# A minibinder against a RelE/ParE family toxin

The binder covered a patch made of one helical face, an adjoining loop and an arginine-bearing strand. The target was a bacterial RelE/ParE family toxin from a type II toxin-antitoxin system.

Target sequence: MSGEAWSRAKPVEEWIATLDPPARADVLNLIDLLEEHGTTLREPFAKHVEDGVWELRARGPDGIYRVLYFHWFGHTFGLLHGFTKKTQKTPRAEIDTAQRRRAVWLARPGSTR

Starting design, 87 residues: DEAAFAREVRAELSRIYDRYRGREDARGLARDLYRALERFARRAPPGSELRLALQFFADLVEEIGGRSRRRVLRALRIAIATVRGYE

This is the structural model for those sequences.
Amino acid sequence: MSGEAWSRAKPVEEWIATLDPPARADVLNLIDLLEEHGTTLREPFAKHVEDGVWELRARGPDGIYRVLYFHWFGHTFGLLHGFTKKTQKTPRAEIDTAQRRRAVWLARPGSTR
Amino acid sequence: DEAAFAREVRAELSRIYDRYRGREDARGLARDLYRALERFARRAPPGSELRLALQFFADLVEEIGGRSRRRVLRALRIAIATVRGYE
């Protein structure tokens, strides 16, 4: 992920820092897969949720973790929102948070590069 | 059950990792790993997330083949970590 993409992914970076080491490793492994495979990454690791927002799906011994993301440009992805899943369905509030962050992400100077 | 099956899968994948991590045999590694992943995928419950994960890694290992020992070992390491999530 580019330095510009990481500077915009601060909420996800901060969330990852709160995870216990095994969970953090599981999430980082999935981000690595996303970077390597791009749009070819598929279930069970990636699934479309809504309107161009996708979820990266990690599962560890202590829980089920999700990272909501979108395809920004080229092979670059924007990581929007990380959370621990407590229900089978992705809660509306998490999707809304991701969509708000995507709008802010795309509105920042340089987003059209 | 799925947890017991997942433990069986992880154990065998770990044995393959230990067998090959110190050997320069990319073709043997890819062959053994593909066969194990494909066999376990067939035994996994139809439609399960674990089956989809095993199929993904089997396809990935088949694509890499013997061309890159490093890439196959990385895929194997990630597969082991993934399977742990189903134990």

Binder helices 3 and 4 lay across the target's helix (N29 to H37), loop (T40 to F45) and strand (R57 and R59). All structures and outcomes here were computed, and none was measured at the bench. Each step was built on the running best, initially the starting design.

## Contacts from the target's helix to its strand

Step 1 was D59S+I78M+Y86H. Binder D59 had formed a salt bridge with target R42, I78 had rested against target N29 and L33, and Y86 against target R59. Set against the running best, the variant was predicted to be far inferior in binding. It could not be placed reliably on the target, and the loss could not be assigned to any one mutation.

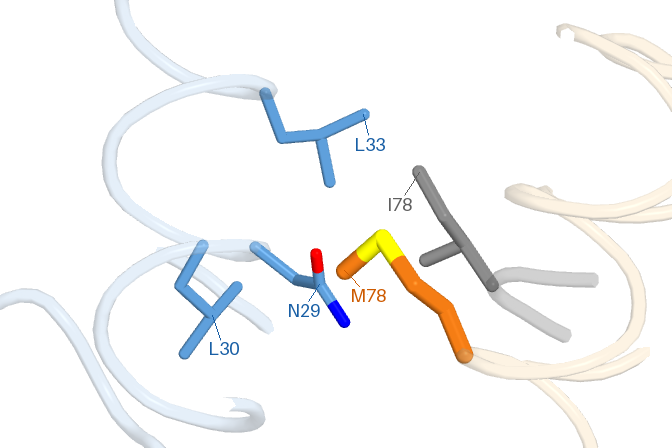
I78M is shown near target N29, L30 and L33, with the old side chain gray, the new one orange and target residues blue. In every panel, a dashed line is a polar contact in that particular model; the text counts only contacts that most of the models share.

Step 2 was L52I+F56L+D59Q. Binder L52 had touched target P44, F56 had nestled among target H37, L41, R42 and F45, and D59 had paired with target R42. Predicted binding was impaired, and the bound arrangement became uncertain. Removing a well-surrounded ring or a charge pair could each have contributed.

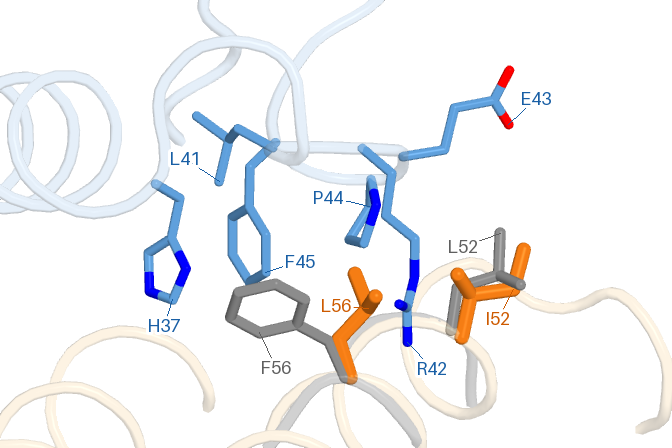
F56L and L52I are overlaid on the earlier design's pose, beside target H37 and L41 to F45.

Step 3, E49I, replaced a binder glutamate that lay against target P44 and formed salt bridges with target R57 and R59. The swap left a much weaker binder in the prediction. No dependable pose emerged, plausibly because isoleucine offered the arginines no opposite charge.

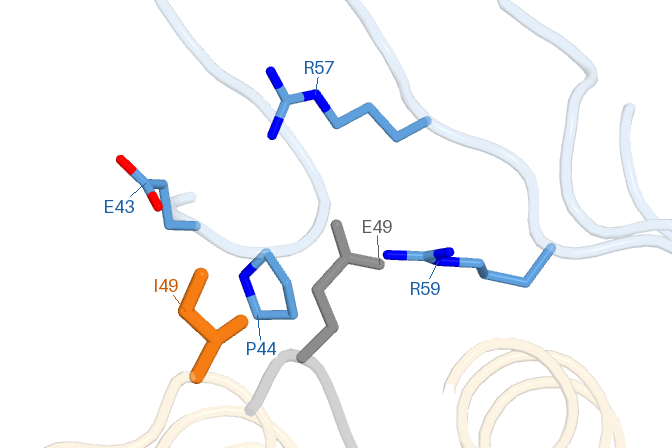
E49I is shown with target E43, P44, R57 and R59.

Step 4, L52K, changed the leucine beside target P44. Modelled binding deteriorated, even though the lysine kept that contact and formed a salt bridge with target E43, while binder R74 reached target D32. The contacts did not explain the loss, although exposed charge pairs often barely repay the cost of shedding water.

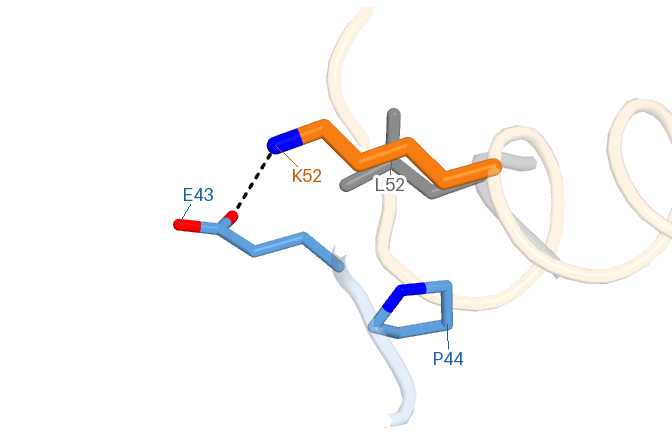
L52K is shown with target E43 and P44.

## Helix 4 and the loop-facing side of helix 3

Step 5, V72L, altered a helix 4 residue with no consistent target contact. Compared with the running best, its computed binding was indistinguishable. Leucine did not engage the target either, which probably explained the tie, and V72 was retained.

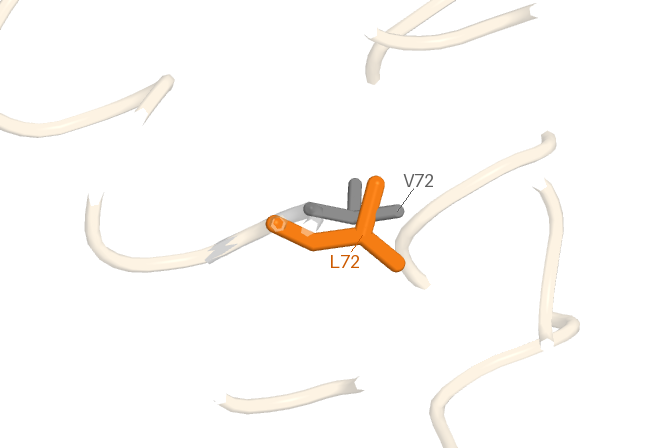
V72L is shown with no target residue near enough to draw.

Step 6, D59Y, replaced the aspartate paired with target R42. In predicted binding the variant was impaired, and its placement was unreliable. Tyrosine can stack against arginine, but here it apparently could not stand in for a small, negatively charged side chain.

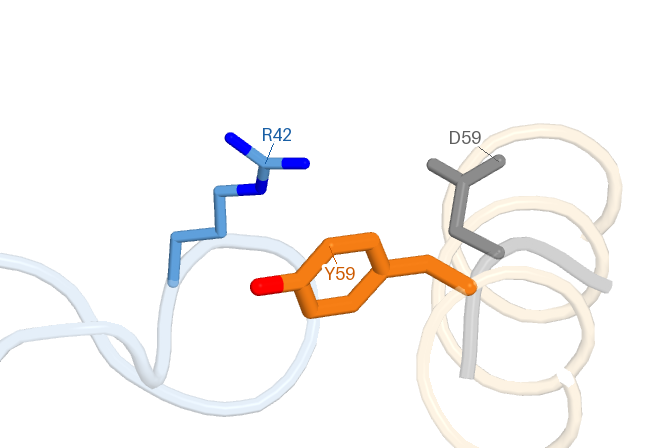
D59Y is shown with target R42.

Step 7, R74Y, replaced an arginine that formed a salt bridge with target E36. The exchange was predicted to leave an about equally good binder. Tyrosine instead leaned on target D32 and hydrogen-bonded to it, perhaps trading one interaction for another of similar worth. It was not carried forward.

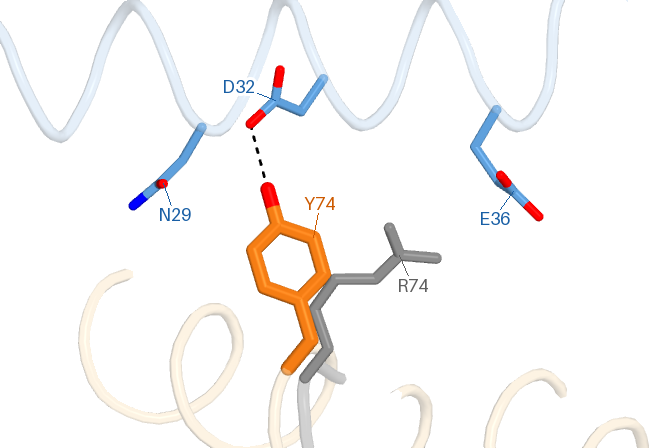
R74Y is shown with target N29, D32 and E36.

Step 8, L52A, shortened the side chain touching target P44. Computed binding deteriorated, with no clear bound arrangement. Alanine may have been too short to cover the proline ring.

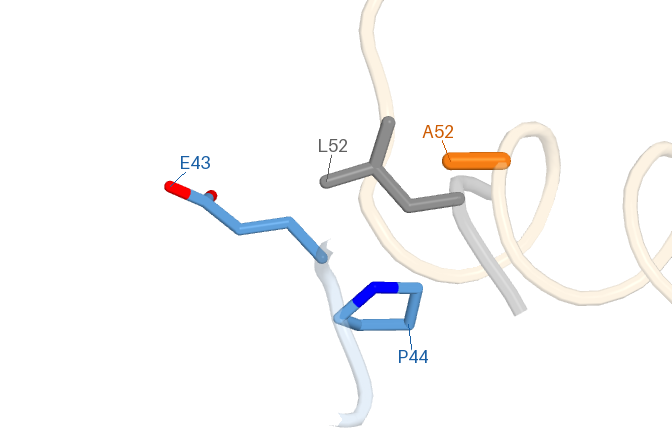
L52A is shown with target E43 and P44.

Step 9 was E49R+L60M+R71A. Binder E49 had met target P44, R57 and R59, L60 had touched target H37, and R71 had paired with target E36. Against the running best, predicted binding was far inferior, and no trustworthy pose was found. A positive charge facing the target's arginines was a likely cause, though the other mutations were not tested separately.

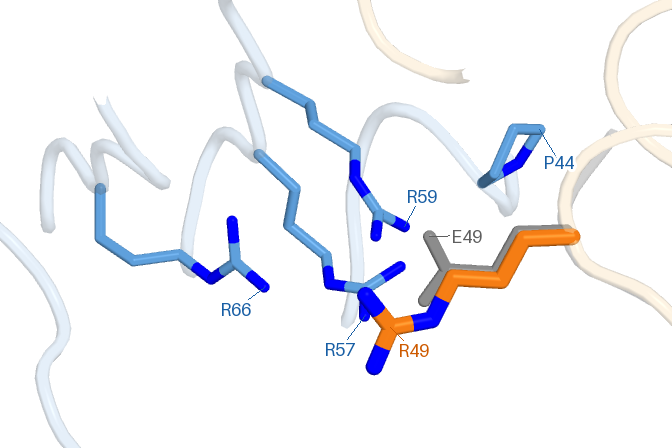
E49R is overlaid on the earlier design's pose, near target P44, R57, R59 and R66.

Step 10, E49F, put an aromatic ring in place of the glutamate at target P44, R57 and R59. Modelled binding was severely impaired, and the binder's position was unresolved. Together with E49I, this suggested that hydrophobic bulk, branched or flat, could not replace the carboxylate.

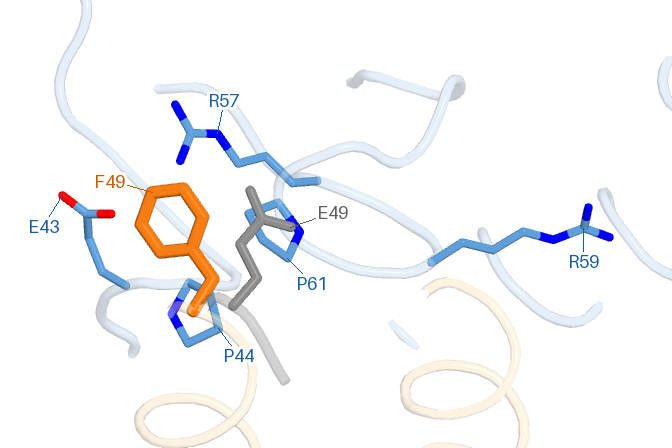
E49F is shown with target E43, P44, R57, R59 and P61.

## Around target H37, P44 and F45

Step 11, F57L, changed the binder ring that lay against target F45. Swapping in leucine gave a stronger predicted binder, which became the running best. Leucine still met F45, while binder R74 gained contacts with target N29 and D32, and I78 with target L30. Binder E49 lost its salt bridge to target R59, D59 lost its bridge to target R42, and L52 eased away from target P44. The smaller side chain may have let helix 4 settle closer to the target's helix.

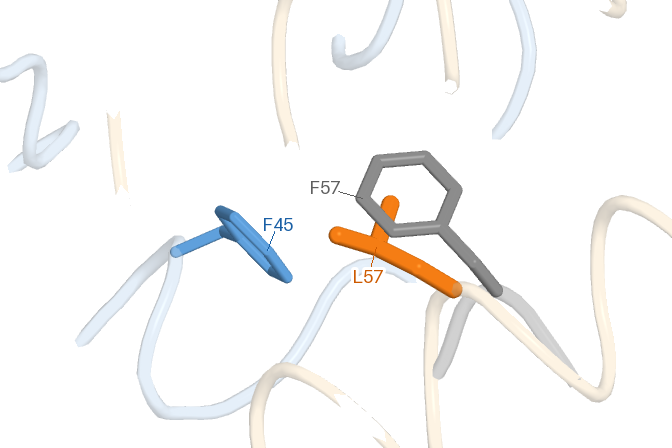
F57L is shown with target F45.

Step 12, L60V, changed a leucine that by then only grazed target L33 and H37. Predicted binding improved, and the mutation joined F57L in the running best. Valine sat against target H37, and the salt bridge from binder D59 to target R42 returned. The shorter branched side chain probably fitted this spot more neatly.

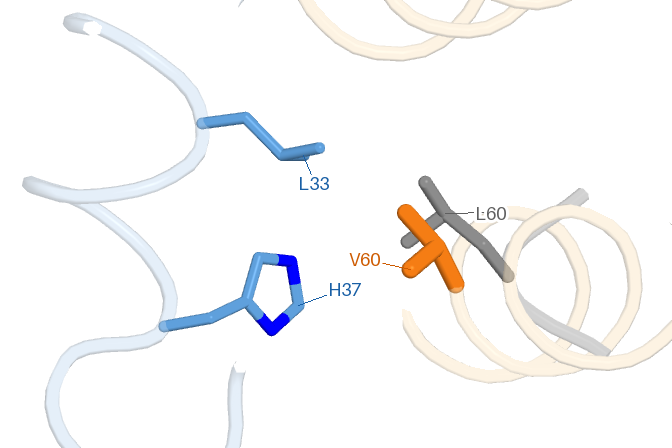
L60V is shown with target L33 and H37.

Step 13, L52Q, replaced a leucine now making only glancing contact with target E43 and P44. Set beside the running best, the variant was indistinguishable in computed binding and was not kept. Glutamine brushed the same residues just as lightly, suggesting that a neutral polar side chain of similar size was tolerated.

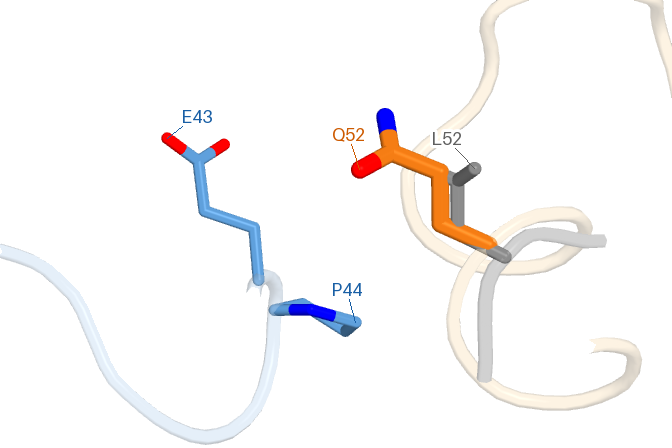
L52Q is shown with target E43 and P44.

Step 14 was L52Q+L57F+V83A. Binder L52 had skimmed target E43 and P44, L57 had touched target F45, and V83 had made no lasting target contact. Predicted binding was improved, and this became the running best, with V60 retained. Q52 settled onto target P44, the restored F57 reached target L33 as well as F45, and binder R74 let go of target N29 and D32.

No single mutation could take the credit. L52Q alone had been neutral, V83A was never isolated, and leucine had earlier beaten phenylalanine at binder position 57. The preference there may have depended on the smaller residues now at positions 60 and 83.

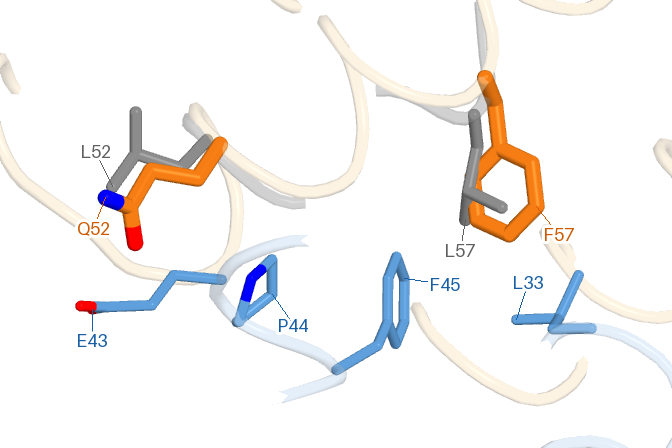
L57F and L52Q are shown with target L33, E43, P44 and F45.

## The target's loop and its flanks

Step 15, Q52F, replaced the glutamine resting on target P44. The substitution left a far weaker binder in the model, with no reliable pose. A rigid, bulky ring may have been hard to accommodate beside the loop.

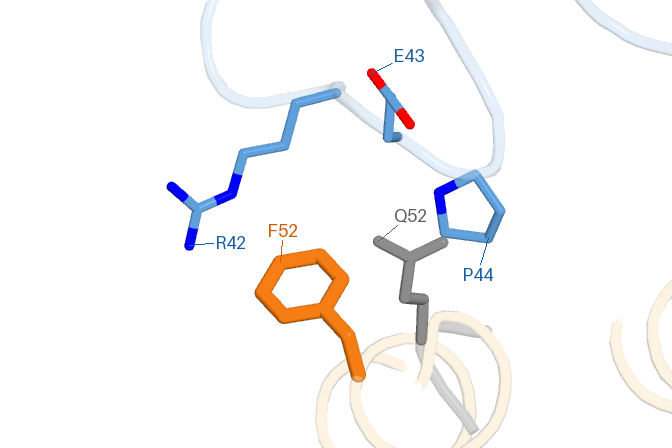
Q52F is shown with target R42, E43 and P44.

Step 16 was A53I+D59W+T82F. Binder A53 had sat against target P44 and F45, D59 had paired with target R42, and T82 had touched target F45. Expected binding deteriorated sharply, and the binder could not be placed with confidence. Crowding around F45 and the removal of a charge pair were both plausible causes, but could not be separated.

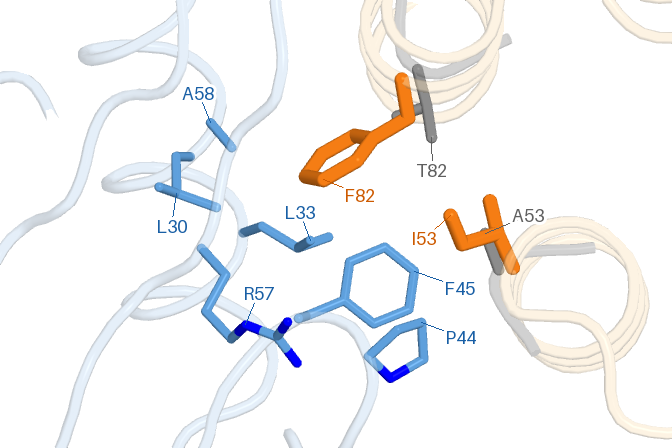
T82F and A53I are shown with target L30, L33, P44, F45, R57 and A58.

Step 17 was E49W+F57I+D59Q. Binder E49 had touched target P44 and paired with target R57, F57 had met target L33 and F45, and D59 had paired with target R42. Relative to the running best, predicted binding was far inferior.

The pose shifted, with W49 lying on target E43, P44 and P61, I57 keeping only target F45, and Q59 finding no steady partner. Binder R74 gained target N29 and a salt bridge to target D32, but Q52, F56 and T82 lost target P44, H37 and F45, respectively. The new contacts apparently could not offset the loss of both acids and the looser central packing.

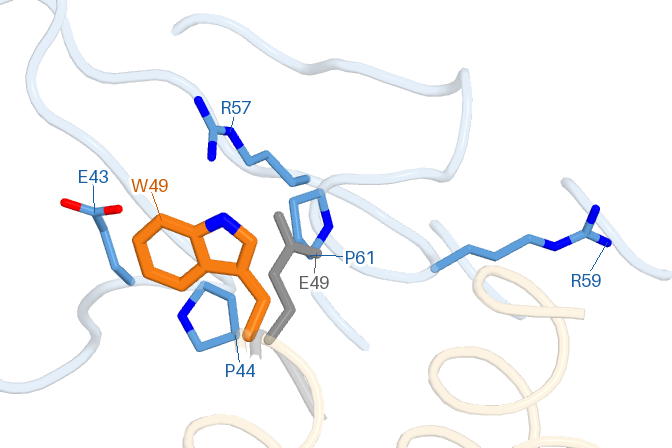
E49W is shown with target E43, P44, R57, R59 and P61.

Step 18 was Q52W+A53M+F56S. Binder Q52 had contacted target P44, A53 target P44 and F45, and F56 target H37, L41, R42 and F45. Computed binding was greatly impaired, leaving no credible pose. The combination probably added bulk where room was short while emptying the space F56 had filled.

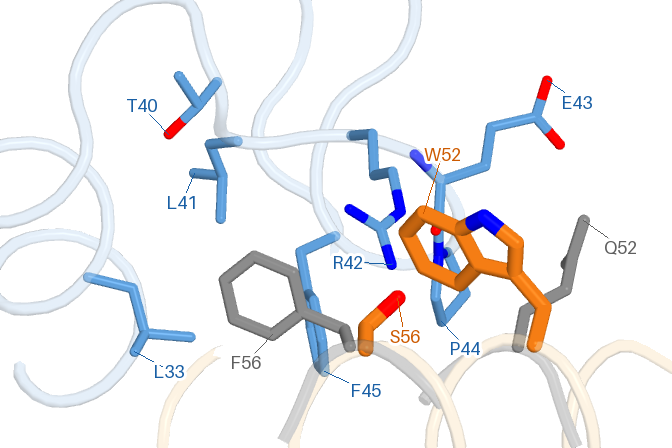
F56S and Q52W are overlaid on the earlier design's pose, beside target L33 and T40 to F45.

Step 19 was Q52E+F57V+A81L. Binder Q52 had rested on target P44, F57 on target L33 and F45, and A81 had just brushed target N29. Predicted binding deteriorated steeply, and the complex was poorly defined. Repulsion from target E43, reduced hydrophobic contact and crowding near target N29 were all possible, but none was isolated.

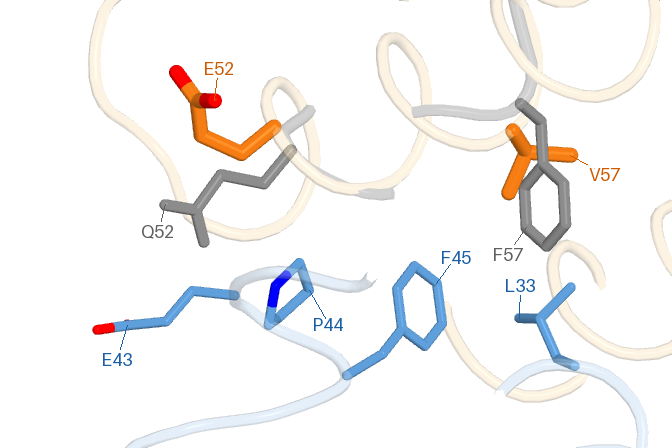
Q52E and F57V are shown with target L33, E43, P44 and F45.

## The interface as a whole

The overall best was the design from step 14, predicted to bind far better than the start and modelled with a confident interface. It carried L52Q+L60V+V83A, since position 57 had returned to phenylalanine.

Final sequence: DEAAFAREVRAELSRIYDRYRGREDARGLARDLYRALERFARRAPPGSELRQALQFFADVVEEIGGRSRRRVLRALRIAIATARGYE

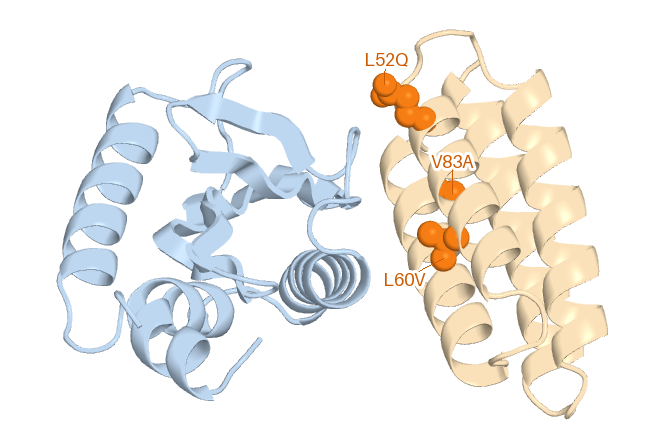
The whole final complex is shown with the target pale blue, the binder pale orange and the side chains that differ from the start as orange spheres.

The predictions favored a closely fitted hydrophobic center. Binder F56 lay among target H37, L41, R42 and F45, with small A53 and T82 beside F45, although these three binder positions were changed only in combinations. Valine was preferred to leucine at position 60, facing target H37. Position 57 suited leucine or phenylalanine, apparently depending on its surroundings, and position 52 suited a medium-sized neutral residue, leucine or glutamine, over target P44.

Around that center, the predictions favored acids facing the target's arginines: above all binder E49 near target R57, and also binder D59 near target R42. On helix 4, R71 and R74 paired with target E36, though tyrosine served about as well at position 74. Binder I78 covered target N29 and L33, while R84 and Y86 met target P61 and R59.

The modelled results argued against hydrophobic replacements for either acid, against alanine, lysine or an aromatic ring at position 52, and, less certainly, against added bulk at positions 53 and 82 or a smaller residue at position 56.